Nanobody mutations against the GGDEF domain of CdgI

Target, the GGDEF domain of the probable diguanylate cyclase CdgI from Escherichia coli: KDFCVMLVDINQFKRINAQWGHRVGDKVLVSIVDIIQQSIRPDDILARLEGEVFGLLFTELNSAQAKIIAERMRKNVELLTGFSNRYDVPEQMTISIGTVFSTGDTRNISLVMTEADKALREAKSEGGNKVIIHHI

Starting nanobody, numbered sequentially rather than by an antibody scheme: EVQLVESGGGLVQPGRSLTLSCAASGSINDNDYVGWYRQAPGKQRELVAAILFDFTAYADSVKGRFTISRDNAKNSIYLQMNSLRPEDTALYYCARAGEFSNEMKYWGQGTQVTVSS

The predicted pose of the binder on its target:
Amino acid sequence: KDFCVMLVDINQFKRINAQWGHRVGDKVLVSIVDIIQQSIRPDDILARLEGEVFGLLFTELNSAQAKIIAERMRKNVELLTGFSNRYDVPEQMTISIGTVFSTGDTRNISLVMTEADKALREAKSEGGNKVIIHHI
Amino acid sequence: EVQLVESGGGLVQPGRSLTLSCAASGSINDNDYVGWYRQAPGKQRELVAAILFDFTAYADSVKGRFTISRDNAKNSIYLQMNSLRPEDTALYYCARAGEFSNEMKYWGQGTQVTVSS
């Protein structure tokens, strides 16, 4: 079956901790997680991987749908942490998303995670606040 | 803004075209995630087309034949269906996601499309 893995990184998170302290950084982290959780479907899987990086697993979608989901998630973080007053964070936050879409023939989890990481690094190298999709 | 009403369904011959319309009781704008789903007898409801900003998504079975569009001034979503086939026969639903959500929350009652000679 087709599936999609997304890696999400909170842009500028180390600077937030340095400027505002770890208590504020934790509040930002919780806020971003809440926005991501409300942006996805109830059966989608969200997990914290390392630091400010999160992983998501989606099934039963095609690559164009994955693009829409990722872009809406990215935009929600930008909008809800801005002047919308939905979250009490010290400044507008953005995220970068590296996405791998697979037709389900892949049996190599390491390859999937490696390609998602490559896509995430590409998103960050292009200035962040972006979605990059790789197919395998 | 709780109501979606589909129209434009009907009986058509294979190869013909049909335009479905979905009128929303509330405003629709570019940041609303909206789409068309269909359910054939004995099958699960499946995505046909969706739109968010300038991004569109289509089921593989309808790519190149169907086009989704949105008219914000009329609070309406459209599905242009060309080159219709018998397997497109289904009850077609308009759907709208909740605010800031990718989960479709609001659904119309559906309009029947039957493709038969």

All structures and outcomes here came from computer prediction, and none was measured in an assay.

1. Per the model, Phe55→Ile with Ala57→Met probably lowered affinity for the target. In the starting binder's CDR2, Phe55 rested on target Glu71, and Ala57 on target Ala64 and Gln65. The mutant could not be placed reliably, so neither mutation could be singled out, and the starting design remained the current lead.

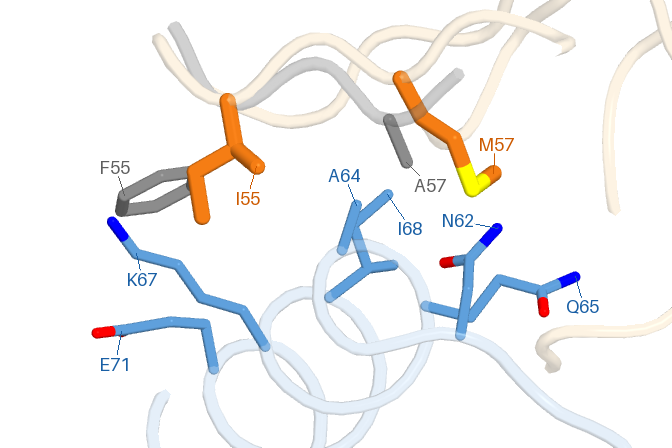
Phe55→Ile and Ala57→Met, with old side chains in gray, new ones in orange, and target residues including Ala64, Gln65 and Glu71 in blue. Each close-up shows one of several predicted models, with close polar atoms joined by dashes; some don't hold up in repeat predictions, and the text doesn't count them.

2. Following Phe100→Trp and Asn102→Trp in CDR3, the binder was predicted to bind more weakly. Phe100 had lain against target Asn76, Leu80 and Arg86, while Asn102 hydrogen-bonded to the backbone of target Ser39 and Ile69. Two indole rings may have been too bulky, but there was no dependable structure to check.

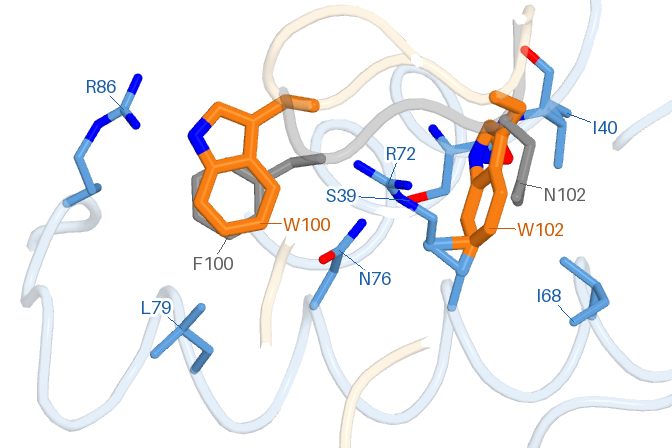
Phe100→Trp and Asn102→Trp with target Ser39, Arg72, Asn76 and Arg86.

3. The predicted effect of Ala57→Thr alone was weaker binding. Alanine's methyl group had met the target helix at Ala64 and Gln65. Threonine's contacts were uncertain, but its branched, polar side chain plausibly fitted that close approach less well.

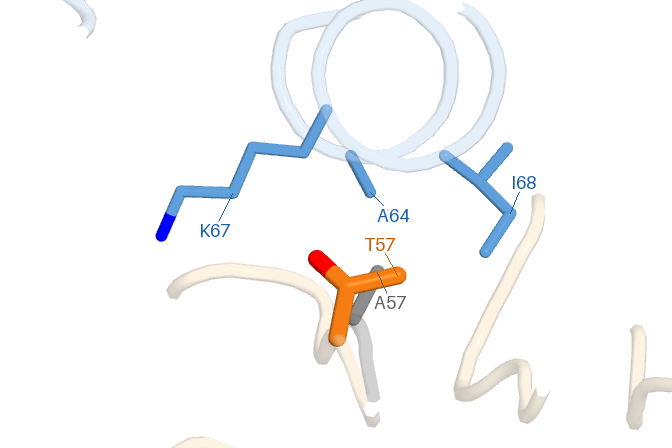
Ala57→Thr with target Ala64, Lys67 and Ile68, the old binder overlaid on the new pose.

4. According to the model, Ala57→Arg with Asn102→Ser probably reduced affinity. Arginine put a long, charged chain where alanine had met target Ala64, and serine shortened a side chain that had reached the target backbone at Ser39 and Ile69. Either could have hurt, and no convincing complex emerged.

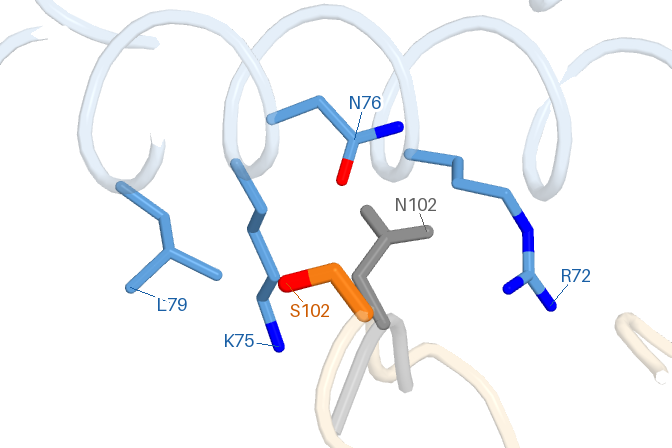
Asn102→Ser with target Arg72, Lys75, Asn76 and Leu79, the old binder overlaid on the new pose.

5. After Glu99→Pro and Phe100→Tyr, the binder was expected to hold the target more weakly. Proline could not keep Glu99's salt bridge to target Arg86, and tyrosine added a hydroxyl to a ring that had touched target Leu80. The new geometry was too uncertain to show which mattered.

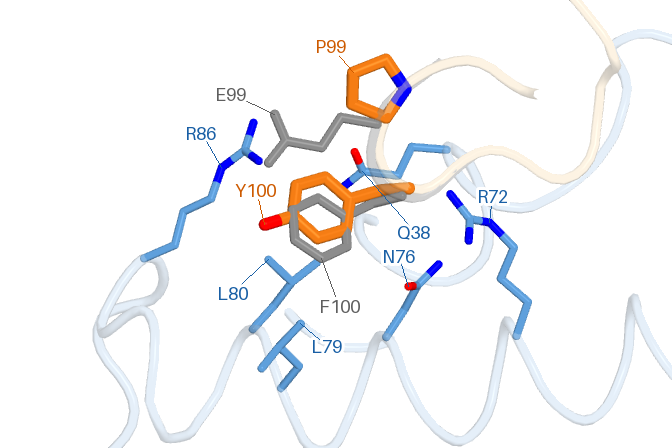
Glu99→Pro and Phe100→Tyr with target Asn76, Leu80 and Arg86.

6. The computed effect of Ser101→Arg with Asn102→Tyr was weaker binding. Ser101's backbone had hydrogen-bonded to target Arg72, and Asn102 had nestled among target Ser39, Ile69 and Arg72. Two much larger side chains may have crowded this stretch of CDR3, though the model offered no trustworthy arrangement.

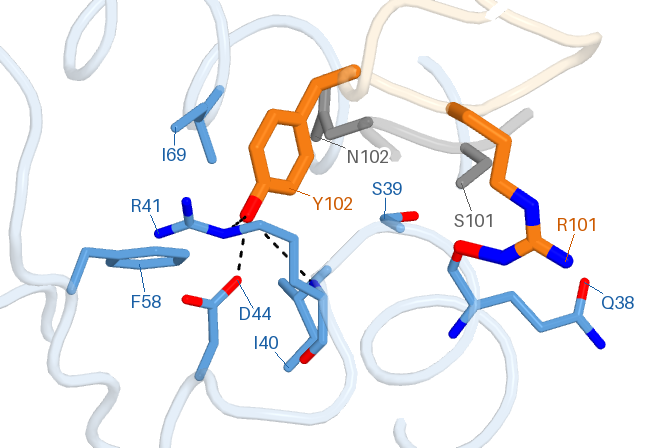
Ser101→Arg and Asn102→Tyr with target Ser39, Ile40, Arg41 and Ile69.

7. Per the model, Glu99→Pro with Asn102→Val probably boosted affinity by a large margin. Pro99 gave up the salt bridge to target Arg86 and made no consistent contact. Val102 traded asparagine's hydrogen bonds for packing against target Ile40 and Arg41, while still touching Ile69 and Arg72, which suggested that this site preferred a compact hydrophobic group. Binder Asn31 also gained a hydrogen bond to target Arg72. This double mutant became the current lead.

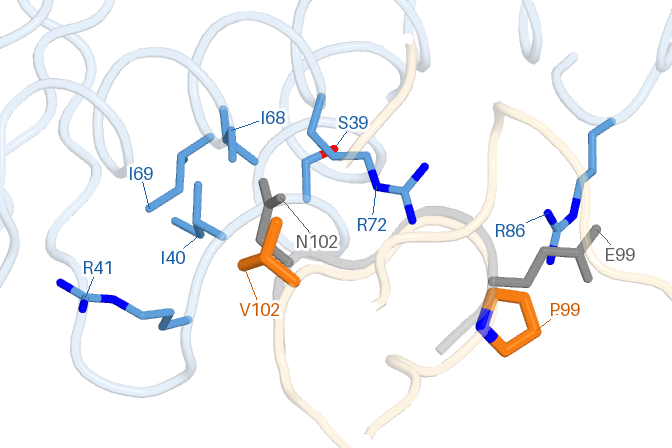
Glu99→Pro and Asn102→Val with target Ile40, Arg41, Ile69, Arg72 and Arg86.

8. Following Phe55→Lys, the binder was predicted to bind about as strongly as before. In the current lead, the ring touched target Lys67 and Glu71. Lysine kept only the Glu71 contact and formed no salt bridge despite the opposite charges. Binder Phe53 also reached that glutamate, perhaps compensating. The mutation was not kept.

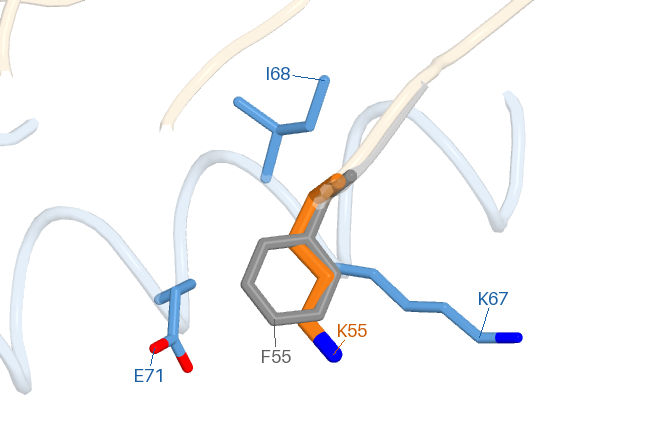
Phe55→Lys with target Lys67, Ile68 and Glu71.

9. The modelled effect of the reversion Val102→Asn was much weaker binding. Asparagine recovered its hydrogen bonds to target Ser39 but lost valine's packing against target Ile40 and Arg41. Because binder Pro99 stayed, this step isolated the value of valine. Those hydrogen bonds perhaps failed to repay the cost of taking an amide out of water. Val102 was retained.

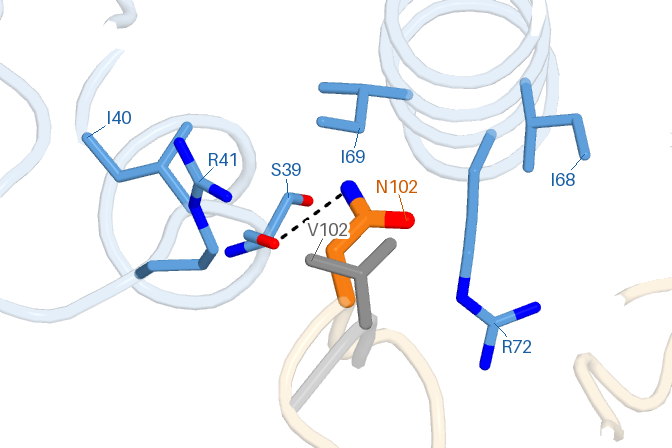
Val102→Asn with target Ser39, Ile40, Arg41 and Ile69.

10. By the model's estimate, Phe53→Tyr with Phe55→Val probably left affinity about the same. Tyr53 still leaned on target Lys75, and Val55 on target Lys67 and Glu71, while neighbouring contacts were reshuffled. These long, flexible target side chains seemed to accept several shapes. Neither mutation was carried forward.

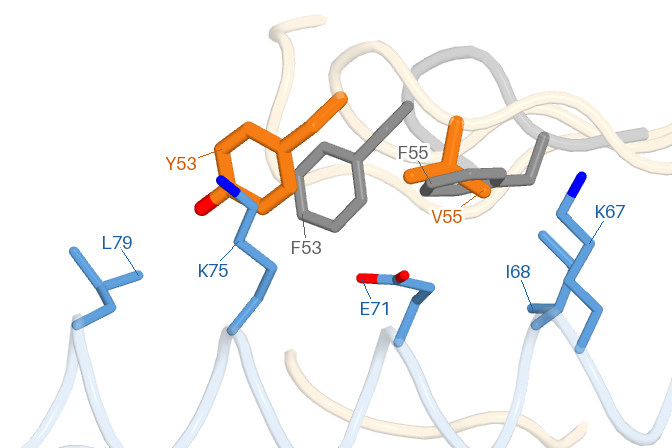
Phe53→Tyr and Phe55→Val with target Lys67, Glu71 and Lys75.

11. After Ala57→Gly, the binder was predicted to bind far more weakly. The methyl group that had touched target Ala64 and Gln65 was gone, and the binder's placement became uncertain. Lost packing or a floppier CDR2 could have been responsible. Together with step 3, this suggested a narrow size preference, and alanine stayed.

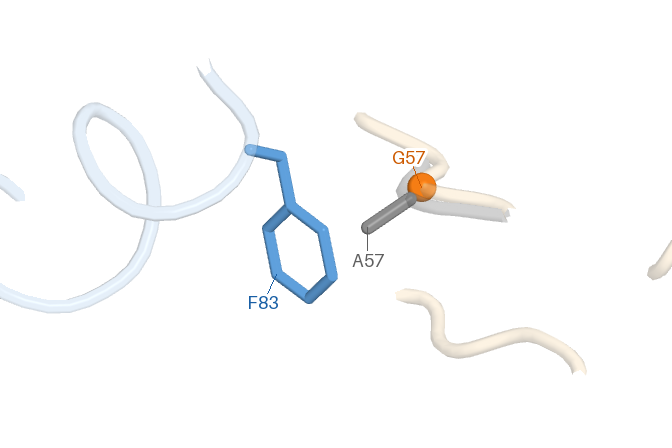
Ala57→Gly with target Phe83, the old binder overlaid on the new pose.

12. The predicted effect of Tyr33→Leu in CDR1 was stronger binding. Both side chains touched target Ile68, but the smaller, aliphatic leucine may have let the binder settle better against that helix. Binder Ala50 replaced Leu52 on target Ile68, and the binder's framework Leu47 gained packing with target Ala64 and a backbone hydrogen bond to target Asn62. Binder Tyr58 lost its own bond to that asparagine. Leu33 joined the current lead.

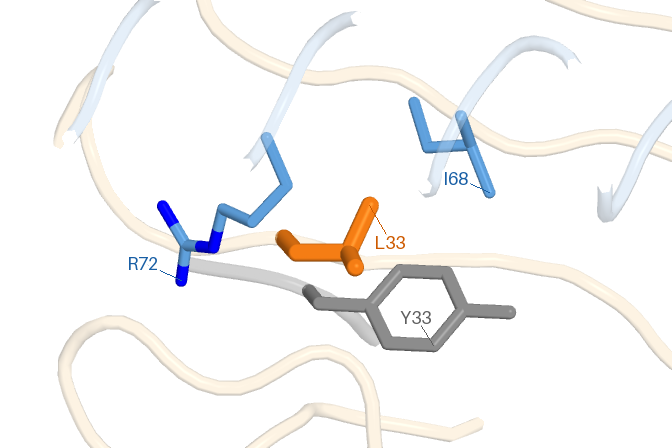
Tyr33→Leu with target Ile68 and Arg72.

13. Per the model, Phe100→Lys with Glu103→Tyr probably raised affinity. Glu103 had only touched target Pro42, whereas Tyr103 lay along the target loop at Ile40, Arg41 and Asp44 and hydrogen-bonded to the last two. A neutral ring with a hydroxyl plausibly suited that mix of charges. Lys100 hydrogen-bonded to target Gln38, which phenylalanine had only touched, and kept contact with target Leu80, but sat near the like charge of target Arg86. Both mutations entered the current lead, their separate contributions unresolved.

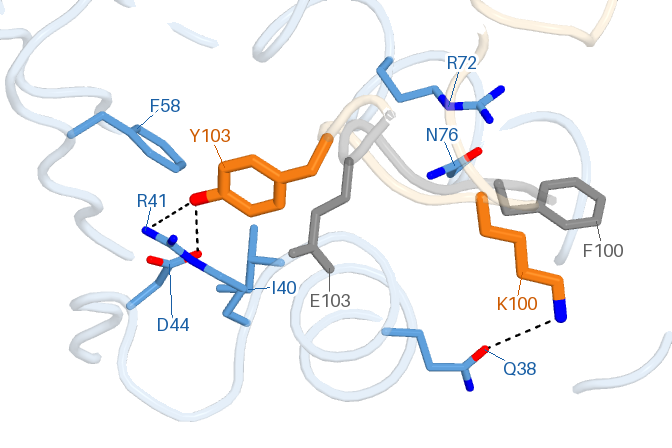
Phe100→Lys and Glu103→Tyr with target Gln38, Ile40, Arg41, Asp44 and Asn76.

14. Following Phe55→Val and Tyr103→Thr, computed binding was far weaker. Phe55 had covered target Lys67, Ile68 and Glu71, and Tyr103 had bonded to target Arg41 and Asp44. The replacements could not be located reliably. Since Val55 was tolerated in step 10, threonine's short reach was the likelier cause, although the background differed. The pair was dropped.

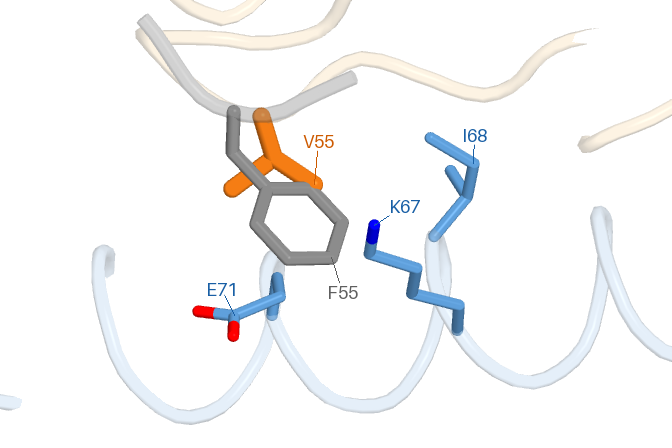
Phe55→Val with target Lys67, Ile68 and Glu71.

15. The expected effect of Lys100→Phe with Val102→Asn was much weaker binding. Phe100 lost lysine's hydrogen bond to target Gln38, Asn102 added hydrogen bonds to target Ser39, and binder Leu33 and Gly98 let go of target Arg72. The result echoed asparagine's cost in step 9, so it could not establish lysine's worth. The current lead was unchanged.

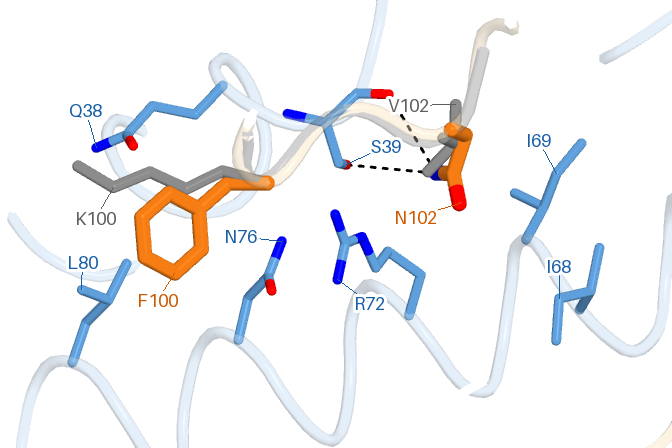
Lys100→Phe and Val102→Asn with target Gln38, Ser39, Arg72 and Leu80.

16. According to the model, Ala57→Trp probably cut affinity sharply. Tryptophan still touched target Ala64, but the binder shifted, presumably to make room. Binder Asn31 and Leu33 lost contacts with target Arg72, and binder Leu47 lost its bond to target Asn62. New contacts, including a salt bridge from binder Asp54 to target Lys75, apparently did not compensate. Alanine was kept.

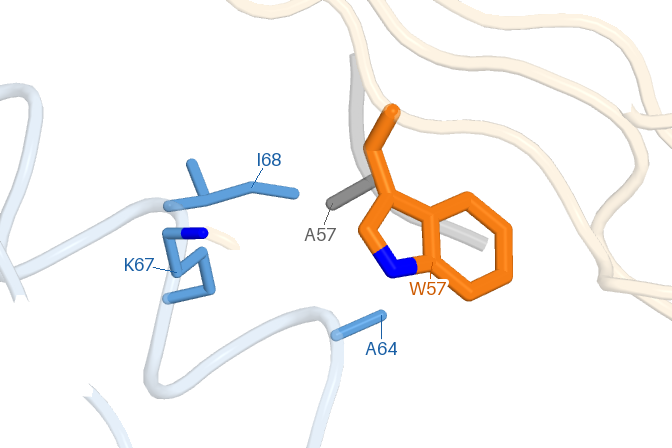
Ala57→Trp with target Ala64, Lys67 and Ile68.

17. After Ala57→Gln and Ala59→Trp, the binder was predicted to bind much more weakly. Ala57 had rested on target Ala64, while Ala59 only grazed target Asn62 and Ala64. No reliable complex was obtained. Crowding would have matched the other enlargements at position 57, but tryptophan's share was unknown, and both mutations were discarded.

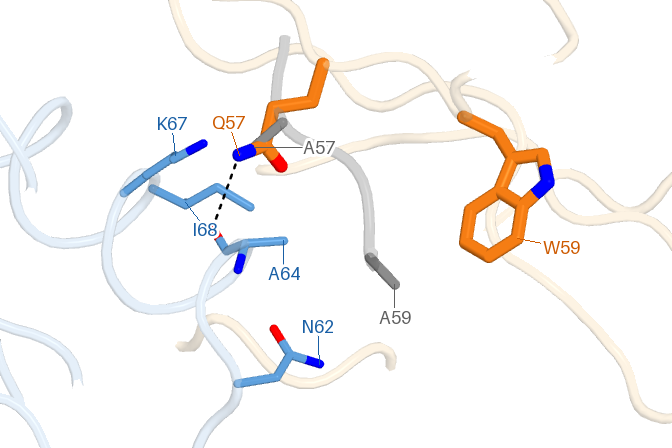
Ala57→Gln and Ala59→Trp with target Asn62, Ala64, Lys67 and Ile68.

The best design overall carried Tyr33→Leu, Glu99→Pro, Phe100→Lys, Asn102→Val and Glu103→Tyr. It had a confidently modelled interface and was predicted to bind far more strongly than the starting nanobody.

Final sequence: EVQLVESGGGLVQPGRSLTLSCAASGSINDNDLVGWYRQAPGKQRELVAAILFDFTAYADSVKGRFTISRDNAKNSIYLQMNSLRPEDTALYYCARAGPKSVYMKYWGQGTQVTVSS

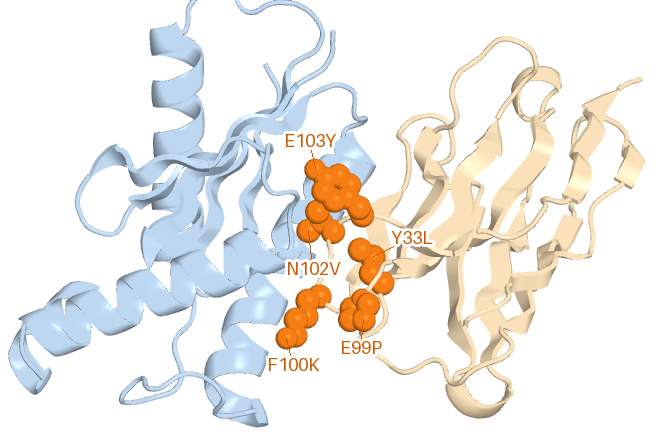
The whole final complex, with the target in pale blue, the binder in pale orange, and side chains that differ from the start as orange spheres.

For this target, the predictions favored a compact hydrophobic side chain at binder position 102, facing target Ile69 and Arg72, where valine beat asparagine despite making fewer hydrogen bonds. They also favored, as a pair, a tyrosine at 103 reaching target Arg41 and Asp44 and a lysine at 100 reaching target Gln38. Target Arg72 was the hub of the final interface, hydrogen-bonded by the backbones of binder Asn31, Gly98 and Ser101.

Along the target helix, the predictions favored leucine over tyrosine at binder position 33, against target Ile68, and alanine at binder position 57, against target Ala64. Binder positions 53 and 55 were more forgiving, and the salt bridge from position 99 was dispensable, though proline showed no isolated benefit.

The clearest things to avoid, by these predictions, were asparagine at binder position 102 and either shrinking or enlarging binder Ala57. Large aromatics at 102 and threonine at 103 also fared poorly, but were tested only alongside other mutations.